Interviewer: What is the target, and where is the site?

Designer: It is an archaeal protein containing a DUF7718 domain. The site spans strands, a loop and an adjacent helical surface, mixing hydrophobic and positively charged side chains. The binder is an antibody Fv. All structures and binding effects here are predictions from computer-built interfaces, not measurements.

Interviewer: Numbering runs sequentially along each chain, without an antibody scheme.

The target sequence is: MAPVQKRFKIRLSAVDIIDVMFIKDNMTLIKFALNYRGFIGDEWHEIYRVDNFHGFLHEQKFWISPEPIPLDCIGDLMDIMTDYLIVIKENYKRYRGYYENKAT

The starting design, our initial reference, is: VH: QVQLQQPGADLVRPGVSVKLSCKASGYTSTDYAINWVKQRPGQGLEWIGMIHFKSGFLRLSQKFKDKATLTVDKSSSTAYMQLSSPTSEDSAVYYCARDSDDSTIIDYWGQGTLVTVSA VL: DIVLTQSPASLTVSLGQRATISCRASKSLGDLFDNYLEWYQQKPGQPPKLLIYRATNLQSGIPARFSGSGSRTDFTLTINPVEADDVATYYCQQTREDIKTFGGGTKLEIK

Backbone model:
Amino acid sequence: MAPVQKRFKIRLSAVDIIDVMFIKDNMTLIKFALNYRGFIGDEWHEIYRVDNFHGFLHEQKFWISPEPIPLDCIGDLMDIMTDYLIVIKENYKRYRGYYENKAT
Amino acid sequence: QVQLQQPGADLVRPGVSVKLSCKASGYTSTDYAINWVKQRPGQGLEWIGMIHFKSGFLRLSQKFKDKATLTVDKSSSTAYMQLSSPTSEDSAVYYCARDSDDSTIIDYWGQGTLVTVSA
Amino acid sequence: DIVLTQSPASLTVSLGQRATISCRASKSLGDLFDNYLEWYQQKPGQPPKLLIYRATNLQSGIPARFSGSGSRTDFTLTINPVEADDVATYYCQQTREDIKTFGGGTKLEIK
């Protein structure tokens, strides 16, 4: 059976969105990406990302650097993805503030 | 306390553009989006569009893209909707309404402005 | 745009009875966690008032006799028991997409 890919958006506000993508193989989550984007000025900006593409789990804090930072997380990928959705939901205003201040 | 202040009525001549105001107070308006909603007498609610105070992010329903223009004045915490080339079909109550914090949910509505387009 | 179809268009019930209002969406309103569907009450001459958000959550200050249920494309507002103060028109709204849309409304009357 080929892995199944799903994509959708979580709307945090009119100007803040999480793009969600994940891949399941036989009911098991094997890949995910969470990409928090904010509308700033006149365009959408990537602000924060967490994914396990390229063989390891990492985050990117675009207000610091585009470089991936490895995450030392143990457990089921669905639980890890859910935890990071909560992290983003609870912190996105702070992340947006950091990103906006970098641009000034 | 949150307040969205709209004029109660506006009498408009056909073809003469009109600009409706919605003054926000009691909260930090720059953090929120303002929605505009039309309701003709005895009819349902029609979403016109939204504009975000800080970013200027703007969306209009297709039906209104050539009829309505949404703007904001951040210094006065006032949102505006301009109706171009009004006809009798534009006679309605026009509400402004804000999204709640951390959502796209409309949680507070102005009292509405009754627009009457005279013959 | 996502089309919301409300039924019935009007509804007459006796005081103390249950009223059930349906809203059906042309596309799923759900994500992993929530359904992006709100219910509003509107009395004549007044702006709409938020009753239920995210399909099932009771807004602060709204009586518990109002409840919302459903998921994906099929949603229900229930008023039980119906009181005289509930005479109004009820609207569903979706906020799943940037373009928000309302249902056509359901007028509740008491006989």
């Amino acid at each position: 059976m080929a892995p199944v890919q799903k994509r959708f958006k979580i709307r945090l506000s009119a100007v803040d969105i999480i793009d969600v993508m994940f891949i399941k193989d036989n009911m098991t989550l094997i890949k995910f990406a969470l990409n928090y984007r904010g509308f700033i000025g006149d365009e959408w900006h990537e602000i924060y990302r967490v994914d396990n593409f390229h063989g390891f789990l990492h985050e990117q804090k675009f207000w610091i650097s585009p470089e991936p930072i490895p995450l030392d997380c143990i457990g089921d990928l669905m639980d890890i993805m859910t935890d990071y959705l909560i992290v983003i939901k609870e912190n996105y205003k702070r992340y947006r503030g950091y990103y906006e201040n970098k641009a000034t | 306390q949150v307040q969205l202040q709209q004029p109660g009525a506006d009498l408009v001549r056909p073809g003469v553009s009109v600009k409706l105001s919605c003054k926000a107070s009691g909260y930090t308006s720059t953090d929120y989006a303002i929605n505009w909603v039309k309701q003709r007498p005895g009819q349902g609610l029609e979403w016109i569009g939204m504009i975000h105070f800080k970013s200027g992010f703007l969306r209009l329903s297709q039906k209104f893209k050539d009829k309505a223009t949404l703007t904001v004045d951040k210094s006065s915490s006032t949102a505006y909707m301009q109706l171009s080339s009004p006809t009798s079909e534009d006679s309605a109550v026009y509400y402004c309404a804000r999204d709640s914090d951390d959502s796209t949910i409309i949680d507070y509505w102005g009292q509405g402005t009754l627009v009457t387009v005279s013959a | 745009d996502i089309v919301l179809t409300q039924s019935p268009a009007s509804l007459t019930v006796s005081l103390g009875q249950r009223a059930t209002i349906s809203c059906r969406a042309s596309k799923s309103l759900g994500d992993l966690f929530d359904n992006y569907l709100e219910w509003y009450q509107q009395k004549p001459g007044q702006p709409p008032k938020l009753l239920i958000y995210r399909a099932t959550n009771l807004q602060s200050g709204i009586p518990a006799r109002f409840s919302g249920s459903g998921s994906r494309t099929d949603f229900t507002l229930t008023i039980n028991p119906v009181e005289a103060d509930d005479v109004a028109t009820y609207y569903c709204q979706q906020t799943r997409e940037d373009i928000k849309t309302f249902g056509g409304g359901t007028k509740l009357e008491i006989k």

What happens with heavy-chain p.Asp102Lys/p.Ser103Arg, in CDR-H3?

Designer: This candidate ranks far worse. In the reference, Asp102 hydrogen-bonds to target Tyr92 and forms a salt bridge with target Lys93, while Ser103 pairs backbones with target Leu12. Afterwards there is no reliable pose. Added positive charges may repel Lys93, but the swaps cannot be separated.

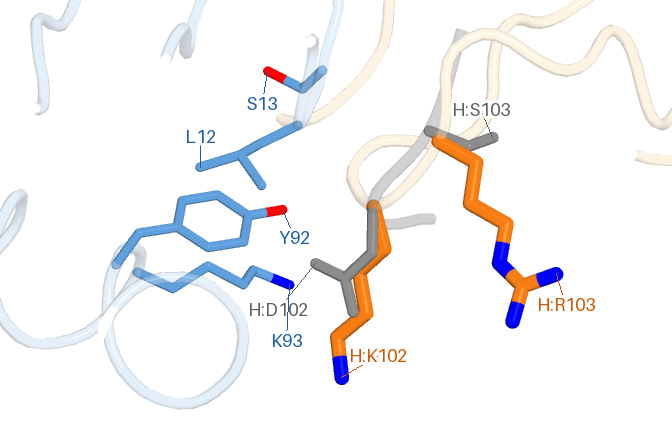
Heavy-chain p.Asp102Lys/p.Ser103Arg near target Leu12, Ser13, Tyr92 and Lys93, with old side chains gray, new ones orange and target residues blue. Dashes in these pictures mark polar contacts in a single prediction; the text counts only contacts that most of the models share.

Interviewer: And light-chain p.Thr95Val, in CDR-L3?

Designer: It scores below the reference. Thr95 only grazes target Arg11, and valine makes no lasting contact. Two hydrogen bonds disappear elsewhere: heavy-chain Asp102 to target Tyr92, and light-chain Tyr36 to the Arg11 backbone. The threonine hydroxyl may help organize the loops.

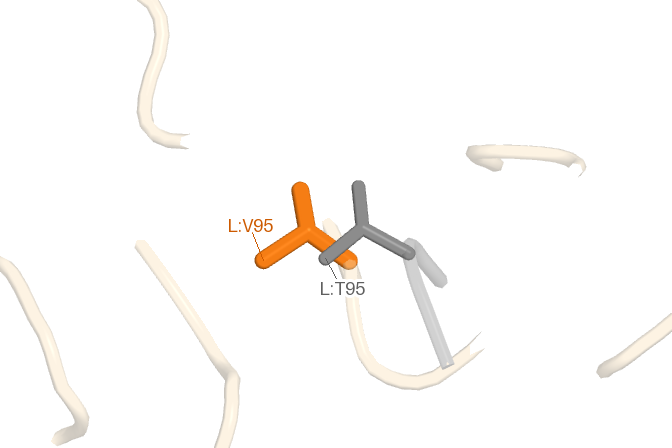
Light-chain p.Thr95Val, with no target residue close enough to draw.

Interviewer: What about heavy-chain p.Phe57Val/light-chain p.Leu32Trp?

Designer: Predicted affinity is much lower. Phe57, in CDR-H2, originally rests against target Val15, Phe39 and Trp44, and Leu32, in CDR-L1, against target Phe8. The candidate's placement is uncertain. Valine might underfill one patch, or tryptophan overcrowd the other.

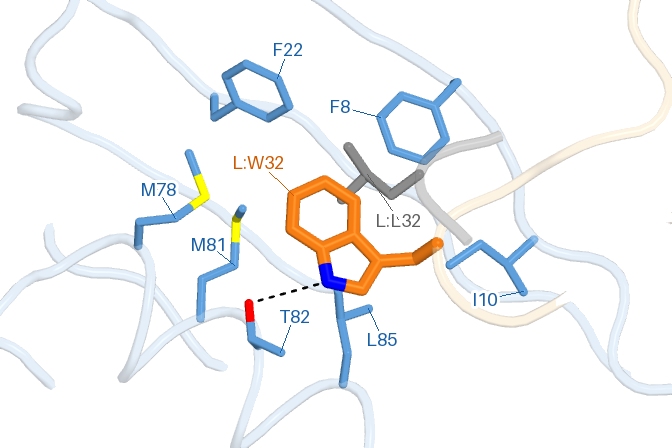
Light-chain p.Leu32Trp amid target residues including Phe8, Ile10, Met81 and Leu85.

Interviewer: How does heavy-chain p.Ser55Asp/light-chain p.Asp98Pro fare?

Designer: It is predicted to be strongly deleterious. Ser55, in CDR-H2, lies against target Phe39, and Asp98, in CDR-L3, pairs with target Arg11. No dependable pose remains. Aspartate may suit an aromatic neighbour poorly, and proline cannot form a salt bridge.

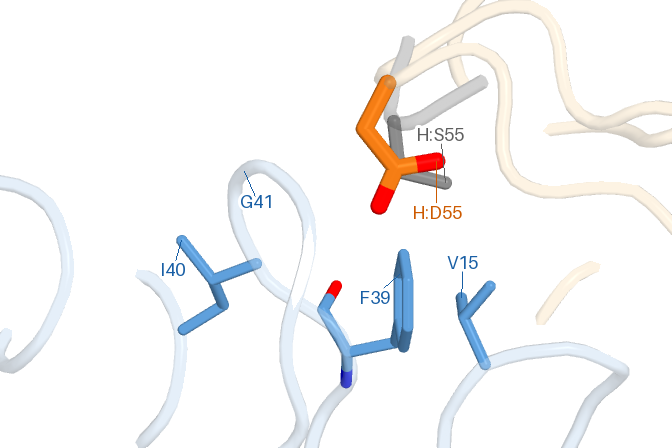
Heavy-chain p.Ser55Asp laid onto the reference pose, near target Val15, Phe39, Ile40 and Gly41.

Interviewer: Take heavy-chain p.Ser103Asp/light-chain p.Arg96Leu.

Designer: That ranks far below the reference. Both original residues hydrogen-bond to the target's strand backbone, Ser103 at Leu12 and Arg96, from CDR-L3, at Lys9. Either swap could disturb this alignment, though without a trustworthy pose the cause stays open.

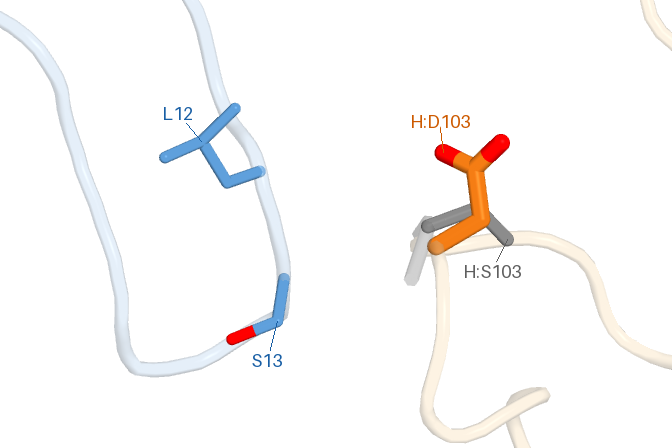
Heavy-chain p.Ser103Asp beside target Leu12 and Ser13.

Interviewer: What of heavy-chain p.Asp101Gly/p.Thr104Ser, both in CDR-H3?

Designer: The pair scores far lower. Asp101 forms a salt bridge with target Lys93, and Thr104 nestles against target Ser13. The candidate has no clear placement. Losing a charge and a methyl group plausibly removes both attraction and packing.

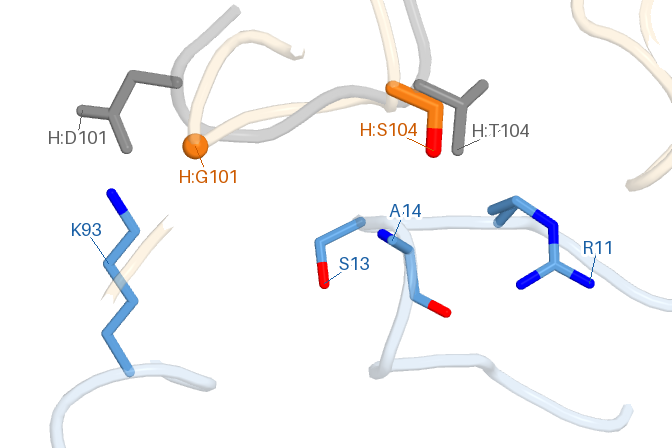
Heavy-chain p.Asp101Gly/p.Thr104Ser with target Arg11, Ser13, Ala14 and Lys93.

Interviewer: And heavy-chain p.Asp99Gly/light-chain p.Glu97Thr?

Designer: Predicted affinity falls sharply. Asp99, in CDR-H3, merely brushes target Ala14, as Glu97, in CDR-L3, does target Arg11. Such faint contacts don't explain why the pose becomes unreliable.

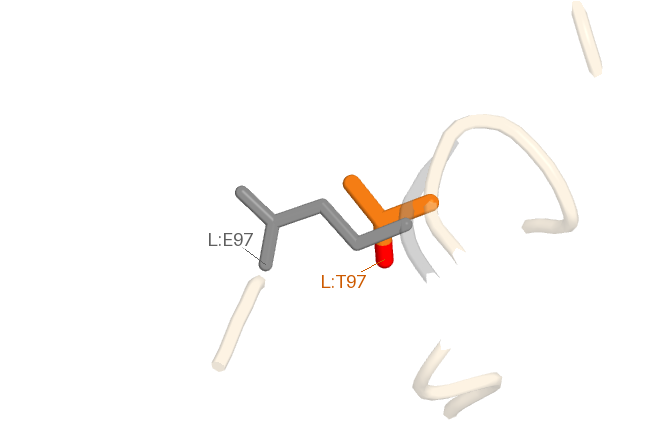
Light-chain p.Glu97Thr, with no target residue near enough to show.

Interviewer: What does heavy-chain p.Asp99Tyr do alone?

Designer: It ranks much worse. The glancing contact with target Ala14 gives way to an unresolved pose. Since both candidates replacing Asp99 suffer, it may support the loop's shape.

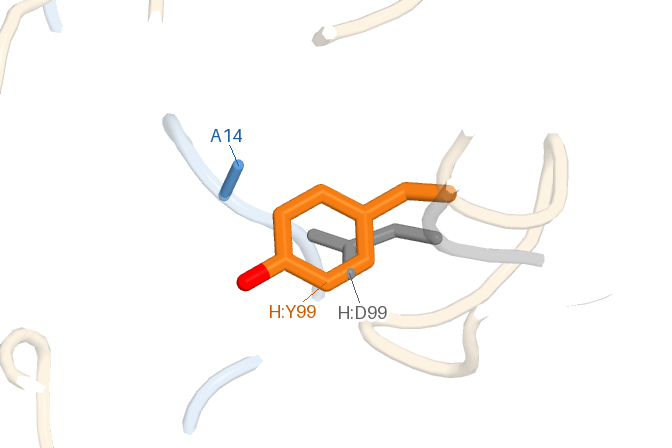
Heavy-chain p.Asp99Tyr near target Ala14.

Interviewer: How about heavy-chain p.Phe57Tyr/light-chain p.Phe33Leu?

Designer: This is predicted to be beneficial and becomes the reference. Tyr57 keeps the ring contacts with target Val15, Phe39 and Trp44. In CDR-L1, Phe33 touches target Ile10, Thr82 and Leu85, whereas Leu33 touches Ile10 and Lys89. Light-chain Leu32 gains packing with Leu85, and light-chain Asp98 with target Arg11, although light-chain Tyr36 loses its backbone hydrogen bond. The smaller leucine may let the loop settle, but neither swap can be credited alone.

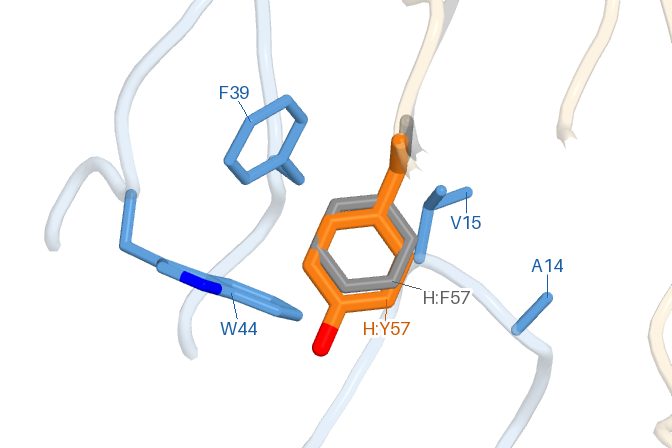
Heavy-chain p.Phe57Tyr against target Ala14, Val15, Phe39 and Trp44.

Interviewer: From there, what does light-chain p.Leu32Asn/p.Glu97Asp give?

Designer: A score far below the new reference. Leu32 contacts target Phe8 and Leu85, but Asn32 retains only Leu85. Position 97 skims target Arg11 either way. A polar amide in a hydrophobic patch is the likelier problem, though it isn't isolated.

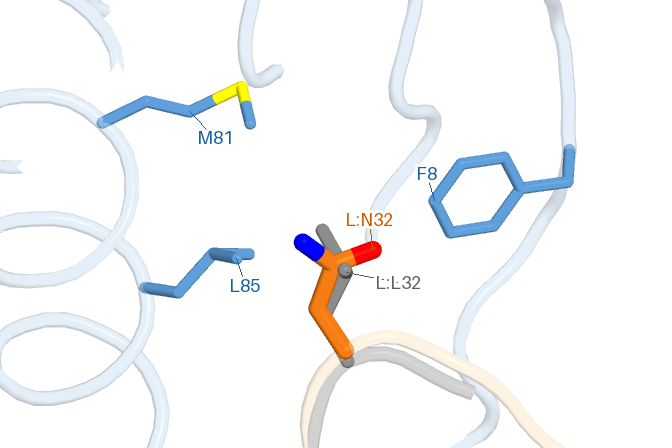
Light-chain p.Leu32Asn near target Phe8, Met81 and Leu85.

Interviewer: And light-chain p.Glu97Gln/p.Asp98Ser?

Designer: The prediction is strongly deleterious, with no settled pose. Both swaps remove negative charge near target Arg11, which Glu97 grazes and Asp98 holds through packing and a salt bridge. That arginine probably needs an acidic partner.

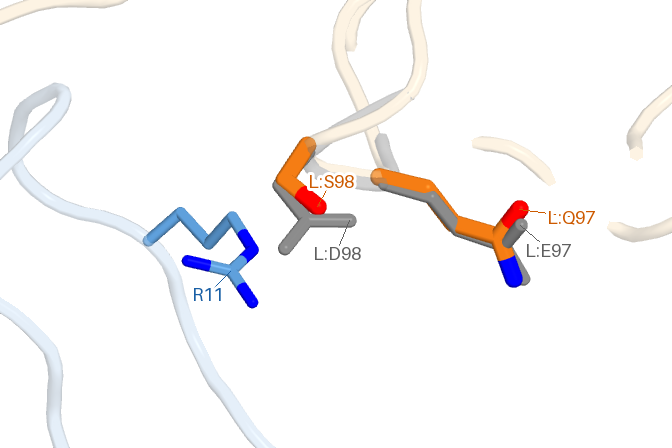
Light-chain p.Glu97Gln/p.Asp98Ser laid onto the reference pose, beside target Arg11.

Interviewer: What happens with light-chain p.Asp31Asn/p.Arg96His?

Designer: It is predicted to be roughly neutral, so the reference stays. Asn31, in CDR-L1, keeps aspartate's contact with target Ile10 and adds Phe8. His96 loses the hydrogen bond to the target Lys9 backbone and only brushes Arg11, while light-chain Tyr36 regains packing and a backbone hydrogen bond with Arg11. Gains and losses may cancel.

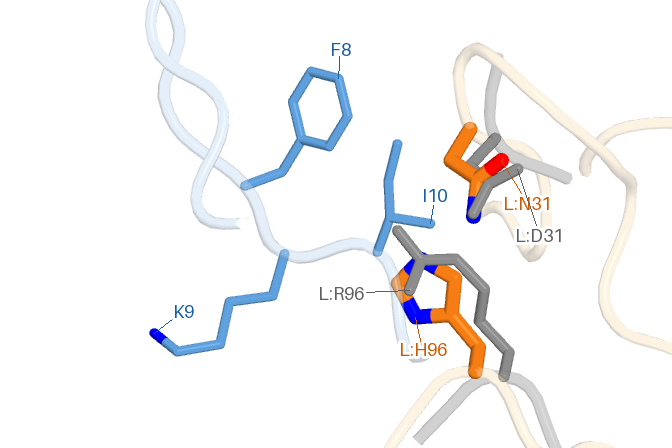
Light-chain p.Asp31Asn/p.Arg96His along target Phe8, Lys9 and Ile10.

Interviewer: Consider heavy-chain p.Tyr57Glu/light-chain p.Asp31Ser.

Designer: That candidate ranks far worse. Tyr57 covers target Val15, Phe39 and Trp44, and Asp31 touches target Ile10; their replacements cannot be placed with confidence. Putting a charge on that hydrophobic patch is probably costly, though serine may contribute.

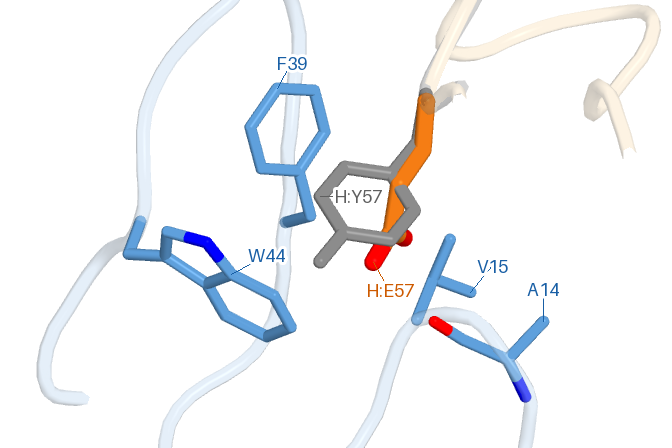
Heavy-chain p.Tyr57Glu laid onto the reference pose, by target Ala14, Val15, Phe39 and Trp44.

Interviewer: What about heavy-chain p.Asp102Gly/light-chain p.Asp98Glu?

Designer: It scores above the reference and replaces it. By now Asp102 only leans on target Tyr92 and Lys93, while Gly102 makes a backbone hydrogen bond with Tyr92. Glu98 still lies against target Arg11, without Asp98's salt bridge in this model. Glycine's flexibility may allow a closer approach, but the contributions are not separated.

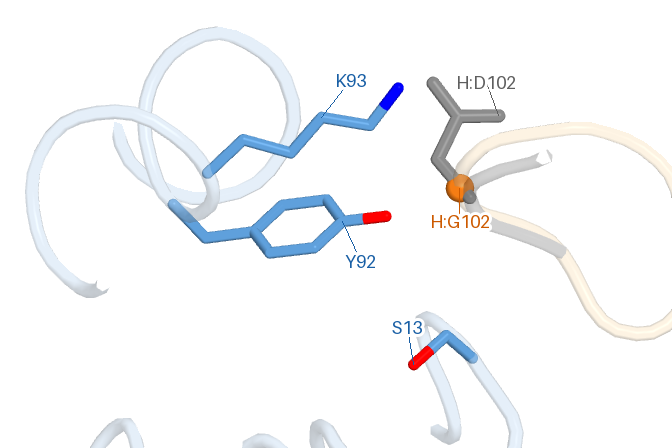
Heavy-chain p.Asp102Gly near target Ser13, Tyr92 and Lys93.

Interviewer: And heavy-chain p.Asp101Glu?

Designer: Predicted affinity is higher, so this swap is kept too. Asp101's salt bridge with target Lys93 becomes a hydrogen bond to the same residue involving the backbone. The longer side chain may fit more comfortably while preserving the charge, but the contacts don't fully explain the gain.

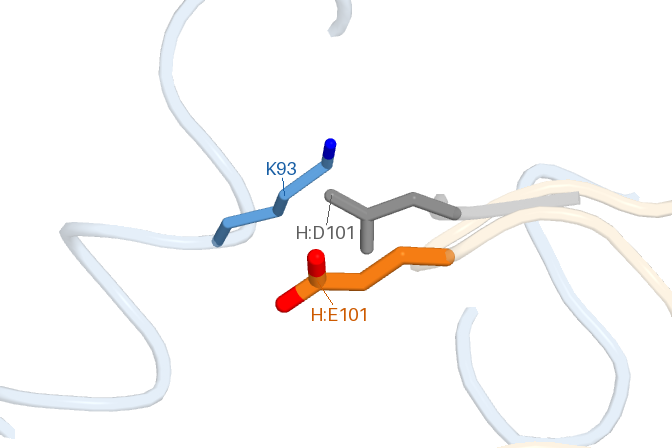
Heavy-chain p.Asp101Glu beside target Lys93.

Interviewer: Which design comes out best overall?

Designer: The one carrying heavy-chain p.Phe57Tyr/p.Asp101Glu/p.Asp102Gly and light-chain p.Phe33Leu/p.Asp98Glu. It ranks far better than the start, with a confidently predicted interface.

Its sequence is: VH: QVQLQQPGADLVRPGVSVKLSCKASGYTSTDYAINWVKQRPGQGLEWIGMIHFKSGYLRLSQKFKDKATLTVDKSSSTAYMQLSSPTSEDSAVYYCARDSEGSTIIDYWGQGTLVTVSA VL: DIVLTQSPASLTVSLGQRATISCRASKSLGDLLDNYLEWYQQKPGQPPKLLIYRATNLQSGIPARFSGSGSRTDFTLTINPVEADDVATYYCQQTREEIKTFGGGTKLEIK

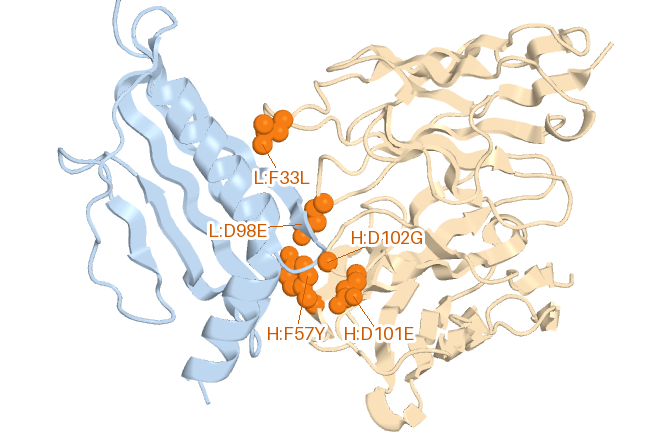
The whole final complex, with the target pale blue, the binder pale orange and side chains that differ from the start as orange spheres.

Interviewer: What does this target want from a binder?

Designer: The predictions favor hydrophobic cover on two patches. An aromatic ring at heavy-chain 57 meets target Val15, Phe39 and Trp44, while leucines at light-chain 32 and 33 together cover target Phe8, Leu85, Ile86 and Lys89.

They also favor acidic residues near the target's positive charges. In the final model, light-chain Glu98 does form a salt bridge with Arg11, light-chain Asp31 and Asp34 pair with Lys89, and heavy-chain Glu101 meets Lys93. Heavy-chain Gly102 offers its backbone to target Tyr92.

The predictions argue for keeping heavy-chain Asp99 and light-chain Thr95 despite their minimal contact. With less certainty, since these swaps come in pairs, they argue against positive charges at heavy-chain 102 and 103, losing the acid at heavy-chain 101 or light-chain 98, dropping the ring at heavy-chain 57, and a polar or bulky residue at light-chain 32.